# Reshaping a nanobody against a pistil-specific extensin-like protein

We start with a nanobody that lays its three binding loops, the CDRs, across the strands and neighbouring loops of a pistil-specific extensin-like protein from flowering plants.

The target: PPTPTLPPRSFVAVQGVVYCKSCKYVGIPTLLGASPLSGAVVELKCKSSKIKEVLLTTTDKHGYFFVMAPKTVTSYGAHKCRISLVSSRLKKCKKATNLNFGAVGSPLFNPVPLTIGKLPYLIYSVGPFAFEAEKKCYPY

The starting nanobody: QVQLQESGGGLVQAGGSLRLSCAASGNTEAILSVGWYRQAPGKEREFVAAIFGESYTDYADSVKGRFTISRDNAKNTVYLQMNSLKPEDTAVYYCASLMQPYWGQGTQVTVSS

Predicted structure:
């Protein structure tokens, strides 16, 4: 009998959202009062990539990012990929937090299949992630 | 808990236009990444259009140039503007939030000759 067919390989894309936490909650793992953070830089790093390839993207005005991995990365290697926070352009909100592993690097979750430009993709999701202020603010 | 509600379907003559809406409730992230899909009787569900954040959209070849996906964040709603409709566009249209996939109930579009 014929061997079972393997599922087809898909390319990899990753999406997520980044927030600026309310300064009232510095050090507390909550998004209460948080706002979307535009211009945050995140990185995608995959072990199966060529040496030192790191793919950067930035969040839009809604705090959303979408990044397509290099075509050398397929769904079979997605478990070797991580998304992490790099920097924030907002002066009052520059300290990366580890919410949902954003500081140490998040694995990829919840793929959905989608054909983009006639190519089969799995779109993974991460986060939400957050930056916070350096110091907690007080009502005075 | 996210809920998606499609609306705007109906009966239209070939060459006509409709605008479908996909309104989200439960959170504001649901509409940041949305896909529209359609399913005609006896056929598999097929991709129509997707919007990812502010700047990335994609369309099935069969609808490029005729359909436009857009989002109104203030209304927590994604739209599918469908122009130059053909009988082949007849289907139930579904929206889906793509980050934690939630599906709407669907809205019927019927395009008559």
């Amino acid at each position: 009998p014929p061997t079972p067919t393997l599922p087809p390989r898909s390319f990899v894309a990753v999406q997520g959202v980044v927030y600026c936490k309310s300064c009232k909650y510095v050090g507390i793992p909550t998004l209460l009062g948080a706002s979307p953070l535009s211009g945050a830089v995140v990185e995608l790093k995959c072990k199966s990539s060529k040496i030192k390839e790191v793919l950067l993207t930035t969040t839009d005005k809604h705090g959303y990012f979408f990044v397509m991995a290099p075509k050398t990365v397929t769904s079979y290697g997605a478990h070797k990929c991580r998304i992490s926070l790099v920097s924030s352009r907002l002066k009052k909100c520059k300290k990366a937090t580890n919410l949902n592993f954003g500081a140490v690097g998040s694995p990829l979750f919840n793929p959905v299949p989608l054909t983009i430009g006639k190519l089969p993709y799995l779109i993974y999701s991460v986060g939400p992630f957050a930056f916070e202020a350096e110091k907690k603010c007080y009502p005075y | 808990q996210v809920q998606l509600q499609e609306s705007g379907g109906g009966l239209v003559q070939a060459g006509g236009s409709l605008r479908l809406s996909c309104a989200a409730s439960g959170n504001t992230e649901a509409i940041l990444s949305v896909g529209w899909y359609r399913q005609a009787p006896g056929k598999e569900r097929e991709f129509v259009a997707a919007i990812f954040g502010e700047s990335y959209t994609d369309y099935a070849d069969s609808v490029k140039g005729r359909f436009t996906i857009s989002r109104d964040n203030a209304k927590n709603t994604v739209y599918l503007q469908m122009n130059s409709l053909k009988p082949e566009d007849t289907a139930v249209y579904y929206c889906a939030s793509l980050m934690q996939p939630y599906w709407g109930q669907g809205t019927q579009v019927t395009v008559s000759s």

Every structure and outcome here is computed, and none has been checked by experiment. Numbering runs sequentially along each chain rather than following an antibody scheme.

The nanobody's CDR1 reaches target Q15, Y19, H62 and Y64. CDR2 covers target Y64, F66, L114 and I116 and the loop from D60 to H62, while CDR3 lies against target Q15, V17, Y64 and V112. The framework joins in, with F47 against target L114 and N73 hydrogen-bonded to target H62.

Each design makes substitutions in the baseline, our best nanobody so far, and is kept only if it beats that baseline.

## L to Y at position 32, M to L at position 99

L32 rests against target H62 and Y64. M99 lies along target Q15, V17 and Y64, its backbone hydrogen-bonded to target S125. If both substitutions are made, the nanobody is predicted to bind far worse. No reliable arrangement of the complex emerges. A larger ring or a branched replacement for flexible methionine could each spoil the fit.

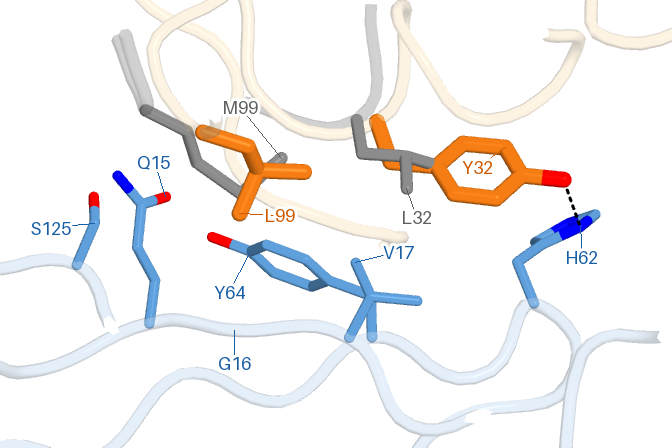
Leucine at 99 and tyrosine at 32 near target Q15, V17, H62 and Y64, with old side chains gray, new ones orange and target residues blue. Throughout, dashed lines are the polar contacts of just the one model drawn; a bond that most other predictions lack is treated as absent in the text.

## S to H at position 33, G to M at position 53

S33 hydrogen-bonds to target Q15 and touches target Y64, while G53 just grazes target D60 and Y64. Against the target, this pair makes for a far worse predicted binder. Its placement becomes uncertain, perhaps because larger side chains crowd the space around target Y64.

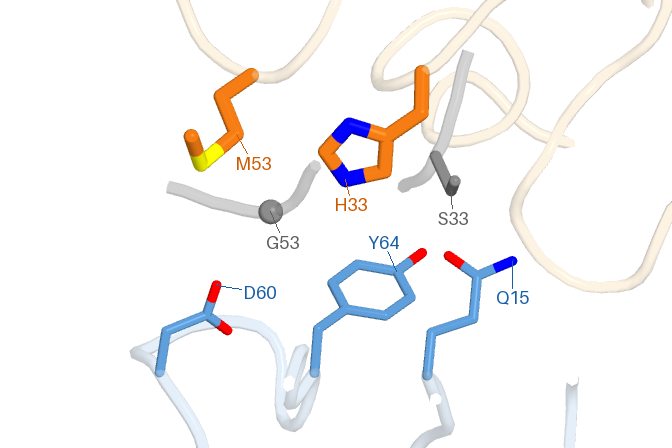
Histidine at 33 and methionine at 53, with target Q15, D60 and Y64.

## E to Y at position 29, P to R at position 101

E29 lies against target Y19 and hydrogen-bonds to it, and P101 touches target V112. The change helps predicted binding, and this design becomes the baseline. Y29 spans target V17 and Y19, and R101 reaches target N110. Nanobody M99 gains target G16 but loses its backbone hydrogen bond, and Y56 leaves target F66. An aromatic ring plausibly suits the greasy patch better than a charge, though either substitution could be responsible.

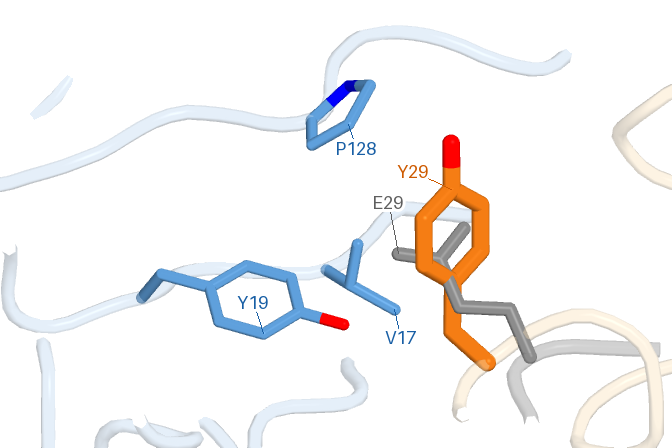
Tyrosine at 29, with target V17, Y19 and P128.

## L to Y at position 32, T to I at position 57

L32 still sits against target H62 and Y64, while T57 has no lasting contact. With both substitutions, the nanobody is expected to bind worse. Y32 keeps those partners and adds a hydrogen bond to target H62, and I57 stays clear. However, nanobody E54 no longer nestles against target K61 and H62, suggesting that the ring disturbs its neighbours.

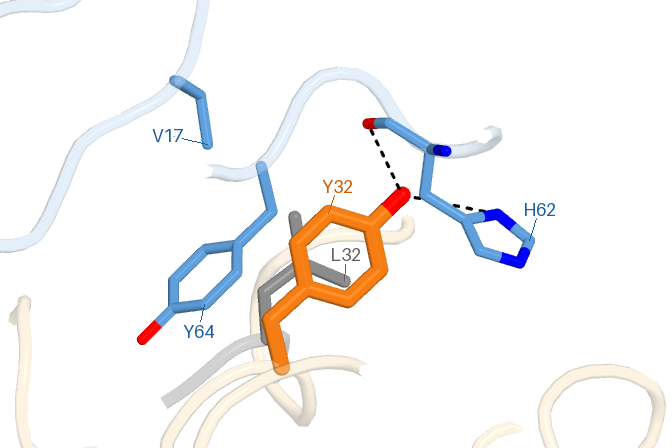
Tyrosine at 32, with target V17, H62 and Y64.

## L to Y at position 32, M to A at position 99

L32 has the same partners, and M99 now covers target Q15, G16, V17 and Y64. Together the substitutions make for a far worse binder in the model, with no dependable docking. Alanine would leave most of methionine's space empty, but the tyrosine may contribute too.

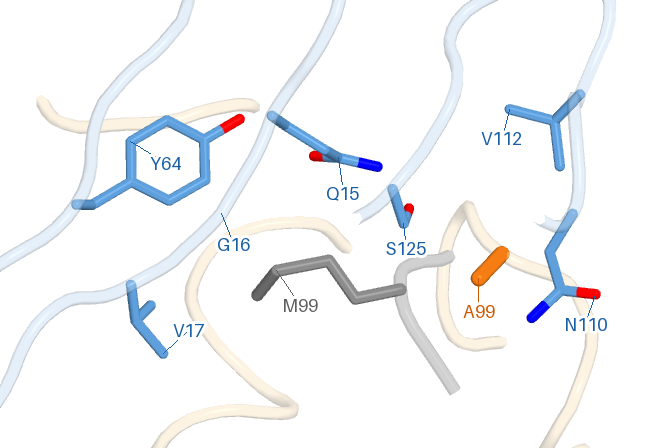
Alanine at 99, laid onto the earlier pose, with target Q15, G16, V17 and Y64.

## A to S at position 30, Y to F at position 56

A30 makes no regular contact, and Y56 leans on target I116. This change helps computed binding, so both substitutions enter the baseline. S30 remains off the interface, while F56 touches target F66 as well as I116. Dropping the hydroxyl may let the ring settle between these hydrophobic residues, although we cannot exclude an indirect effect of the serine.

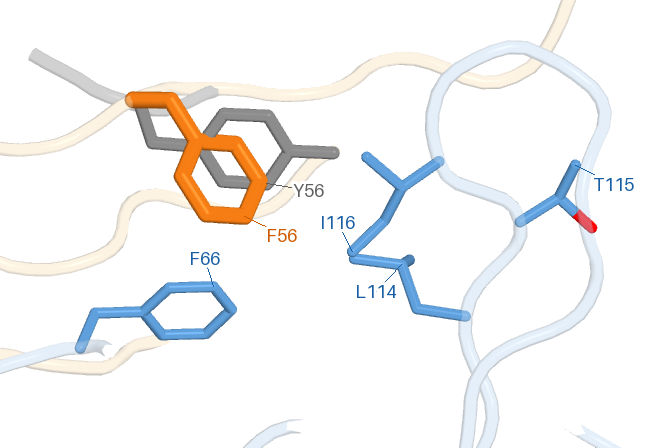
Phenylalanine at 56, with target F66, L114 and I116.

## F to I at position 56, L to F at position 98

F56 bridges target F66 and I116, and L98 touches target V112. If we make both substitutions, predicted binding is far worse. I56 keeps only target F66, while F98 adds target L114. Nanobody E54 abandons target H62, forming a salt bridge with target K61 but approaching the like-charged D60. The shorter reach at 56 or the bulk at 98 may be shifting the fit.

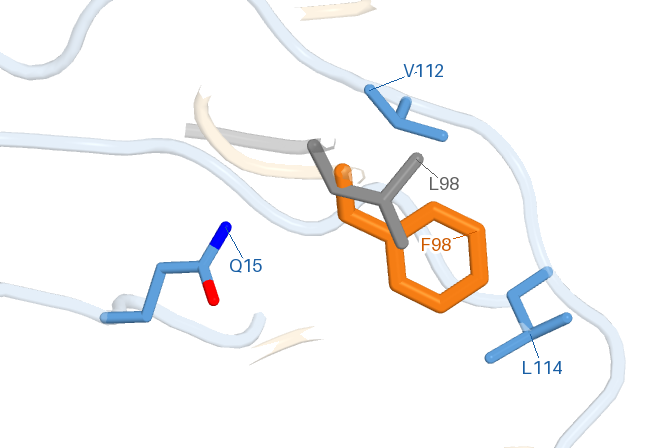
Phenylalanine at 98, with target Q15, V112 and L114.

## Y to F at position 29, L to E at position 98

Y29 now covers target V17, Y19 and P128, and L98 meets target V112. Against this target, the pair makes for a far worse predicted binder, which finds no convincing position. Burying a charge beside valine seems the likelier problem, but the missing hydroxyl is not tested separately.

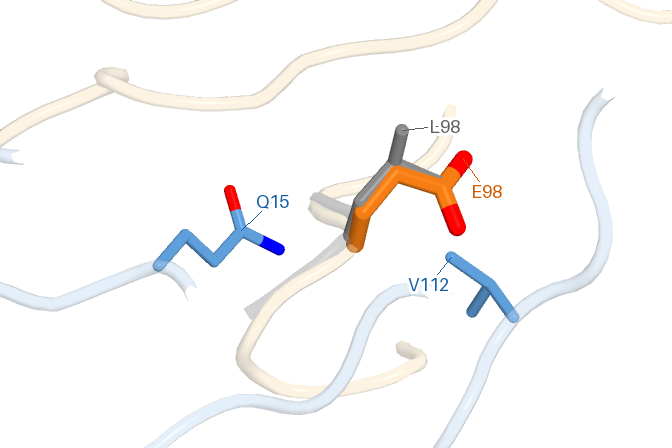
Glutamate at 98, laid onto the earlier pose, with target Q15 and V112.

## F to W at position 52, R to I at position 101

F52 sits among target Y64, F66, L114 and I123, and R101 touches target N110. The change hurts modelled binding. I101 keeps that contact, but W52 trades target Y64 and F66 for Q15 and V112, and nanobody F47 loses target L114. The larger ring may not fit the same aromatic niche.

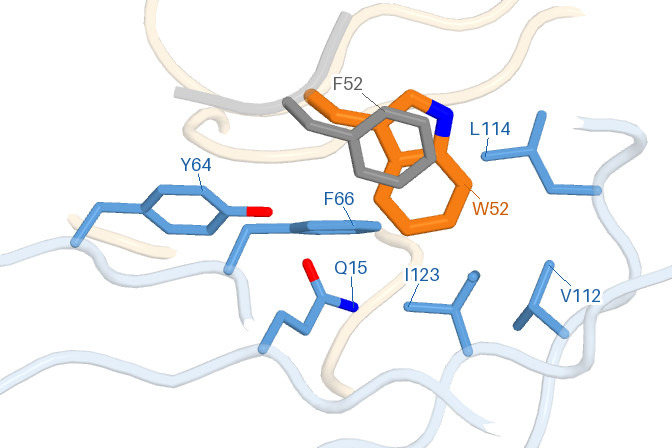
Tryptophan at 52, with target Q15, Y64, F66, V112, L114 and I123.

## F to L at position 52, G to K at position 53

F52 occupies that same niche, and G53 skims target D60 and Y64. If both are replaced, the nanobody is predicted to bind far worse, and its pose cannot be trusted. Lysine might in principle pair with target D60, but crowding at 53 or loss of the ring at 52 could outweigh that.

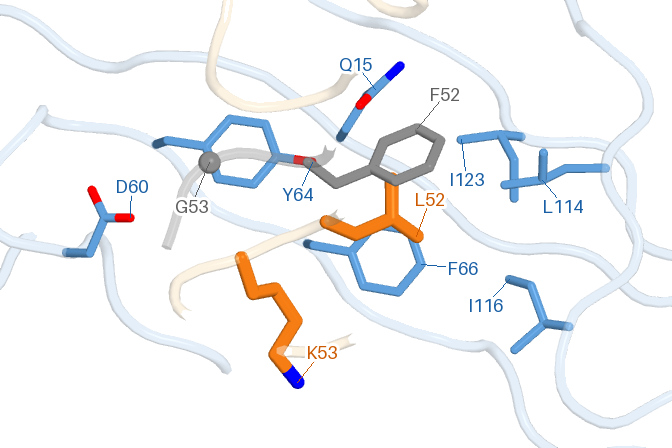
Leucine at 52 and lysine at 53, with target D60, Y64, F66 and L114.

## M to Q at position 99

M99 stretches across target Q15, G16, V17, Y64 and S125. Glutamine alone makes for a far worse predicted binder, with no well-defined complex. The two side chains are similar in length, so the site probably wants methionine's nonpolar character as well as its reach.

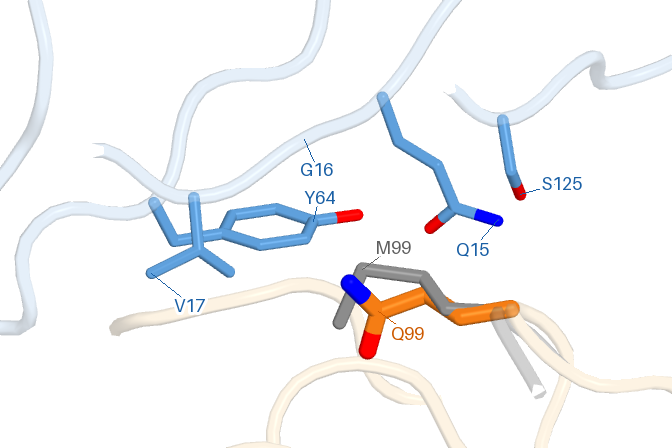
Glutamine at 99, with target Q15, G16, V17, Y64 and S125.

## S to Y at position 33, M to N at position 99

S33 still hydrogen-bonds to target Q15 beside target Y64, and M99 fills its usual site. The change greatly hurts computed binding and leaves the docking unresolved. Asparagine likely shares glutamine's polarity problem, and tyrosine may be too large for serine's place.

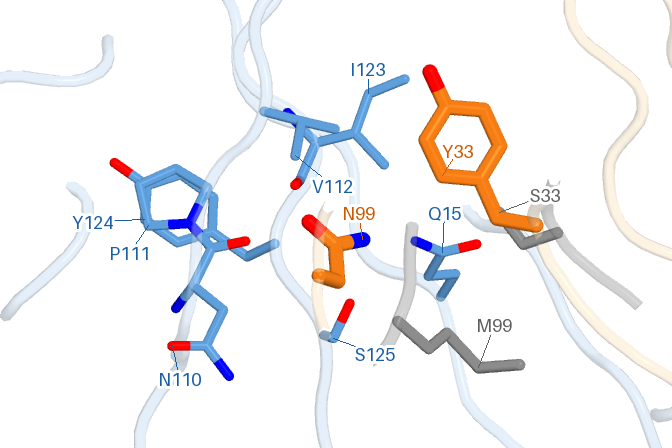
Asparagine at 99 and tyrosine at 33, laid onto the earlier pose, with target Q15, V112, I123 and S125.

## S to P at position 33, F to M at position 56

S33 contacts target Q15 and Y64, and F56 contacts target F66 and I116. With these substitutions, we expect far worse binding, and no credible pose results. Proline removes the hydrogen-bonding hydroxyl and constrains the backbone, while methionine lacks a flat ring. Either could matter.

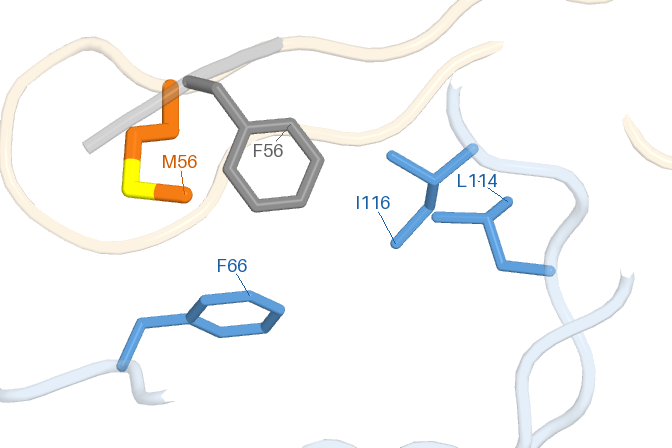
Methionine at 56, laid onto the earlier pose, with target F66, L114 and I116.

## L to Y at position 32

Here L32, against target H62 and Y64, changes on its own. Tyrosine makes for a far worse predicted binder, without a settled placement. It is therefore enough to damage this baseline, probably through its bulk, and it may explain part of the earlier losses that included it.

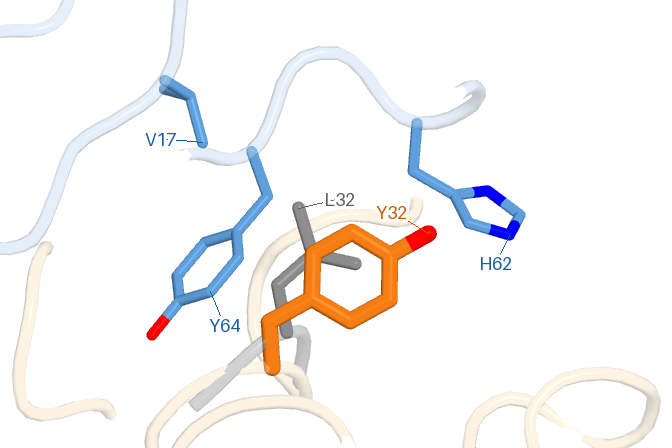
Tyrosine at 32, with target V17, H62 and Y64.

## S to G at position 55, D to G at position 58

S55 brushes target Y64 and F66, and D58 now only brushes target L114 and T115. The change hurts predicted binding severely. G55 loses contact and G58 hardly reaches target L114. Nanobody F52 also loses target Y64, and Y29 loses target P128. Such light original contacts explain little, so the glycines may instead be loosening CDR2.

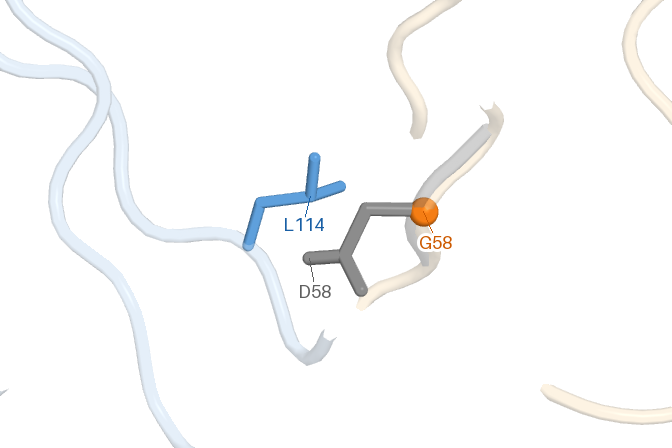
Glycine at 58 near target L114, with the old binder laid onto the new pose.

## F to G at position 56, R to K at position 101

F56 lies between target F66 and I116, and R101 meets target N110. If both substitutions are made, the nanobody binds worse in the model. K101 adds target V112 and a hydrogen bond to the backbone of target P111. But G56 touches nothing consistently, and nanobody F52 loses target F66. The missing ring is the more plausible cause.

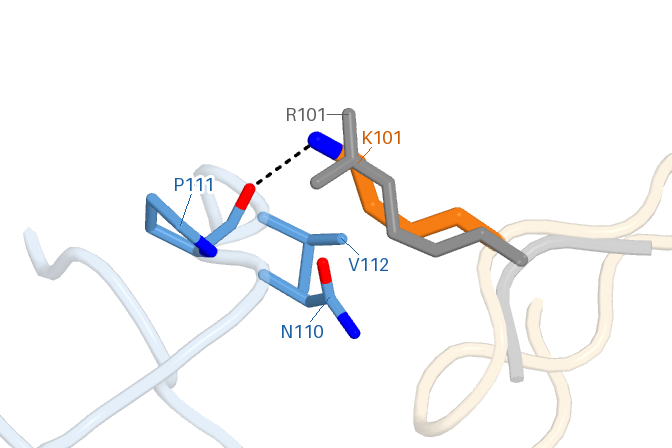
Lysine at 101, with target N110, P111 and V112.

## D to P at position 58

D58 makes only glancing contact with target L114 and T115. Proline makes for a better predicted binder and joins the baseline. P58 rests against target L114, nanobody F52 gains target Q15, and R101 hydrogen-bonds to the backbone of target P111. A rigid, nonpolar residue probably suits this leucine better than a charged one. The gain comes even though nanobody L98 leaves target V112, and E54 loses its backbone hydrogen bond to target D60 and nears that residue's negative charge.

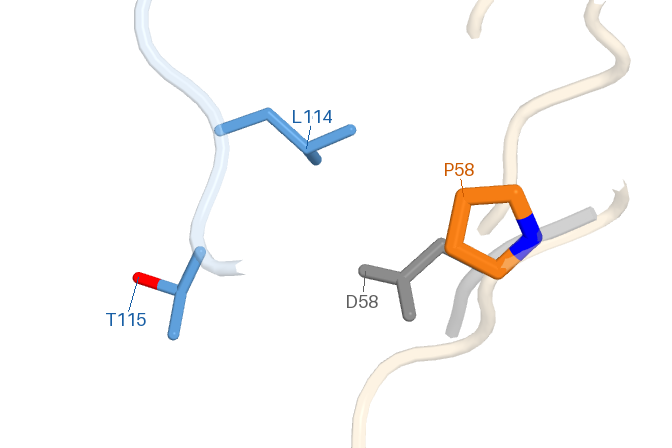
Proline at 58, with target L114 and T115.

## G to Q at position 53, R to K at position 101

G53 lightly touches target D60 and Y64. R101 contacts target N110 and V112 and bonds to the P111 backbone. The change hurts predicted binding. K101 preserves all these interactions, while Q53 presses against target Y64 and F66 and nanobody F52 loses target Q15. That points, without proof, to glutamine nudging CDR2 out of place.

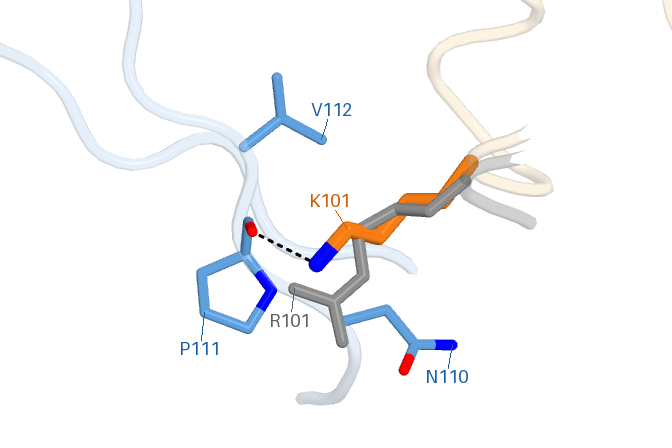
Lysine at 101, with target N110, P111 and V112.

## What this target wants

The best design overall carries Y29, S30, F56, P58 and R101. It is predicted to bind far better than the starting nanobody, with a confidently modelled interface.

Its sequence: QVQLQESGGGLVQAGGSLRLSCAASGNTYSILSVGWYRQAPGKEREFVAAIFGESFTPYADSVKGRFTISRDNAKNTVYLQMNSLKPEDTAVYYCASLMQRYWGQGTQVTVSS

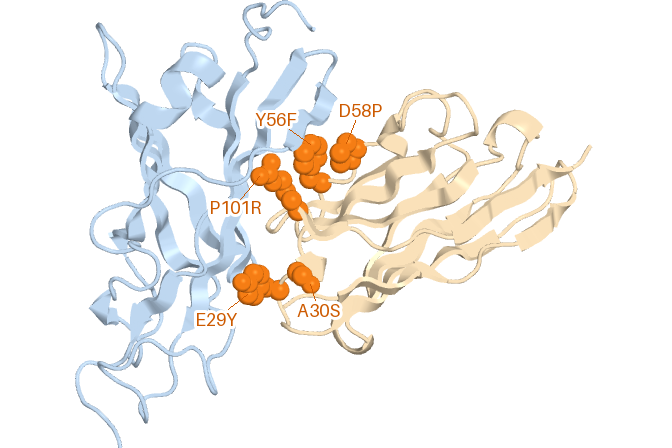
The whole final complex, with the target pale blue, the nanobody pale orange and side chains that differ from the start as orange spheres.

The predictions favor nonpolar side chains of the right shape over the target's strands. They favor methionine at 99 along target Q15 to V17, phenylalanine at 52 and 56 around target F66, L114 and I116, proline at 58 against target L114, and leucine at 32 beside target H62 and Y64. Tyrosine at 29 over target V17 and Y19 and arginine at 101 near target N110 also look useful, though they arrive together. Serine at 33 supplies a hydrogen bond to target Q15, and glycine at 53 seems to leave needed room.

The clearest things to avoid in these predictions are tyrosine at 32 and a polar residue at 99. Evidence from paired substitutions also argues against bulk at 33 and 53, replacing the phenylalanines at 52 and 56, a ring or a charge at 98, and extra glycines in CDR2. Above all, the predictions favor preserving the overall fit, since a new contact can cost the nanobody others nearby.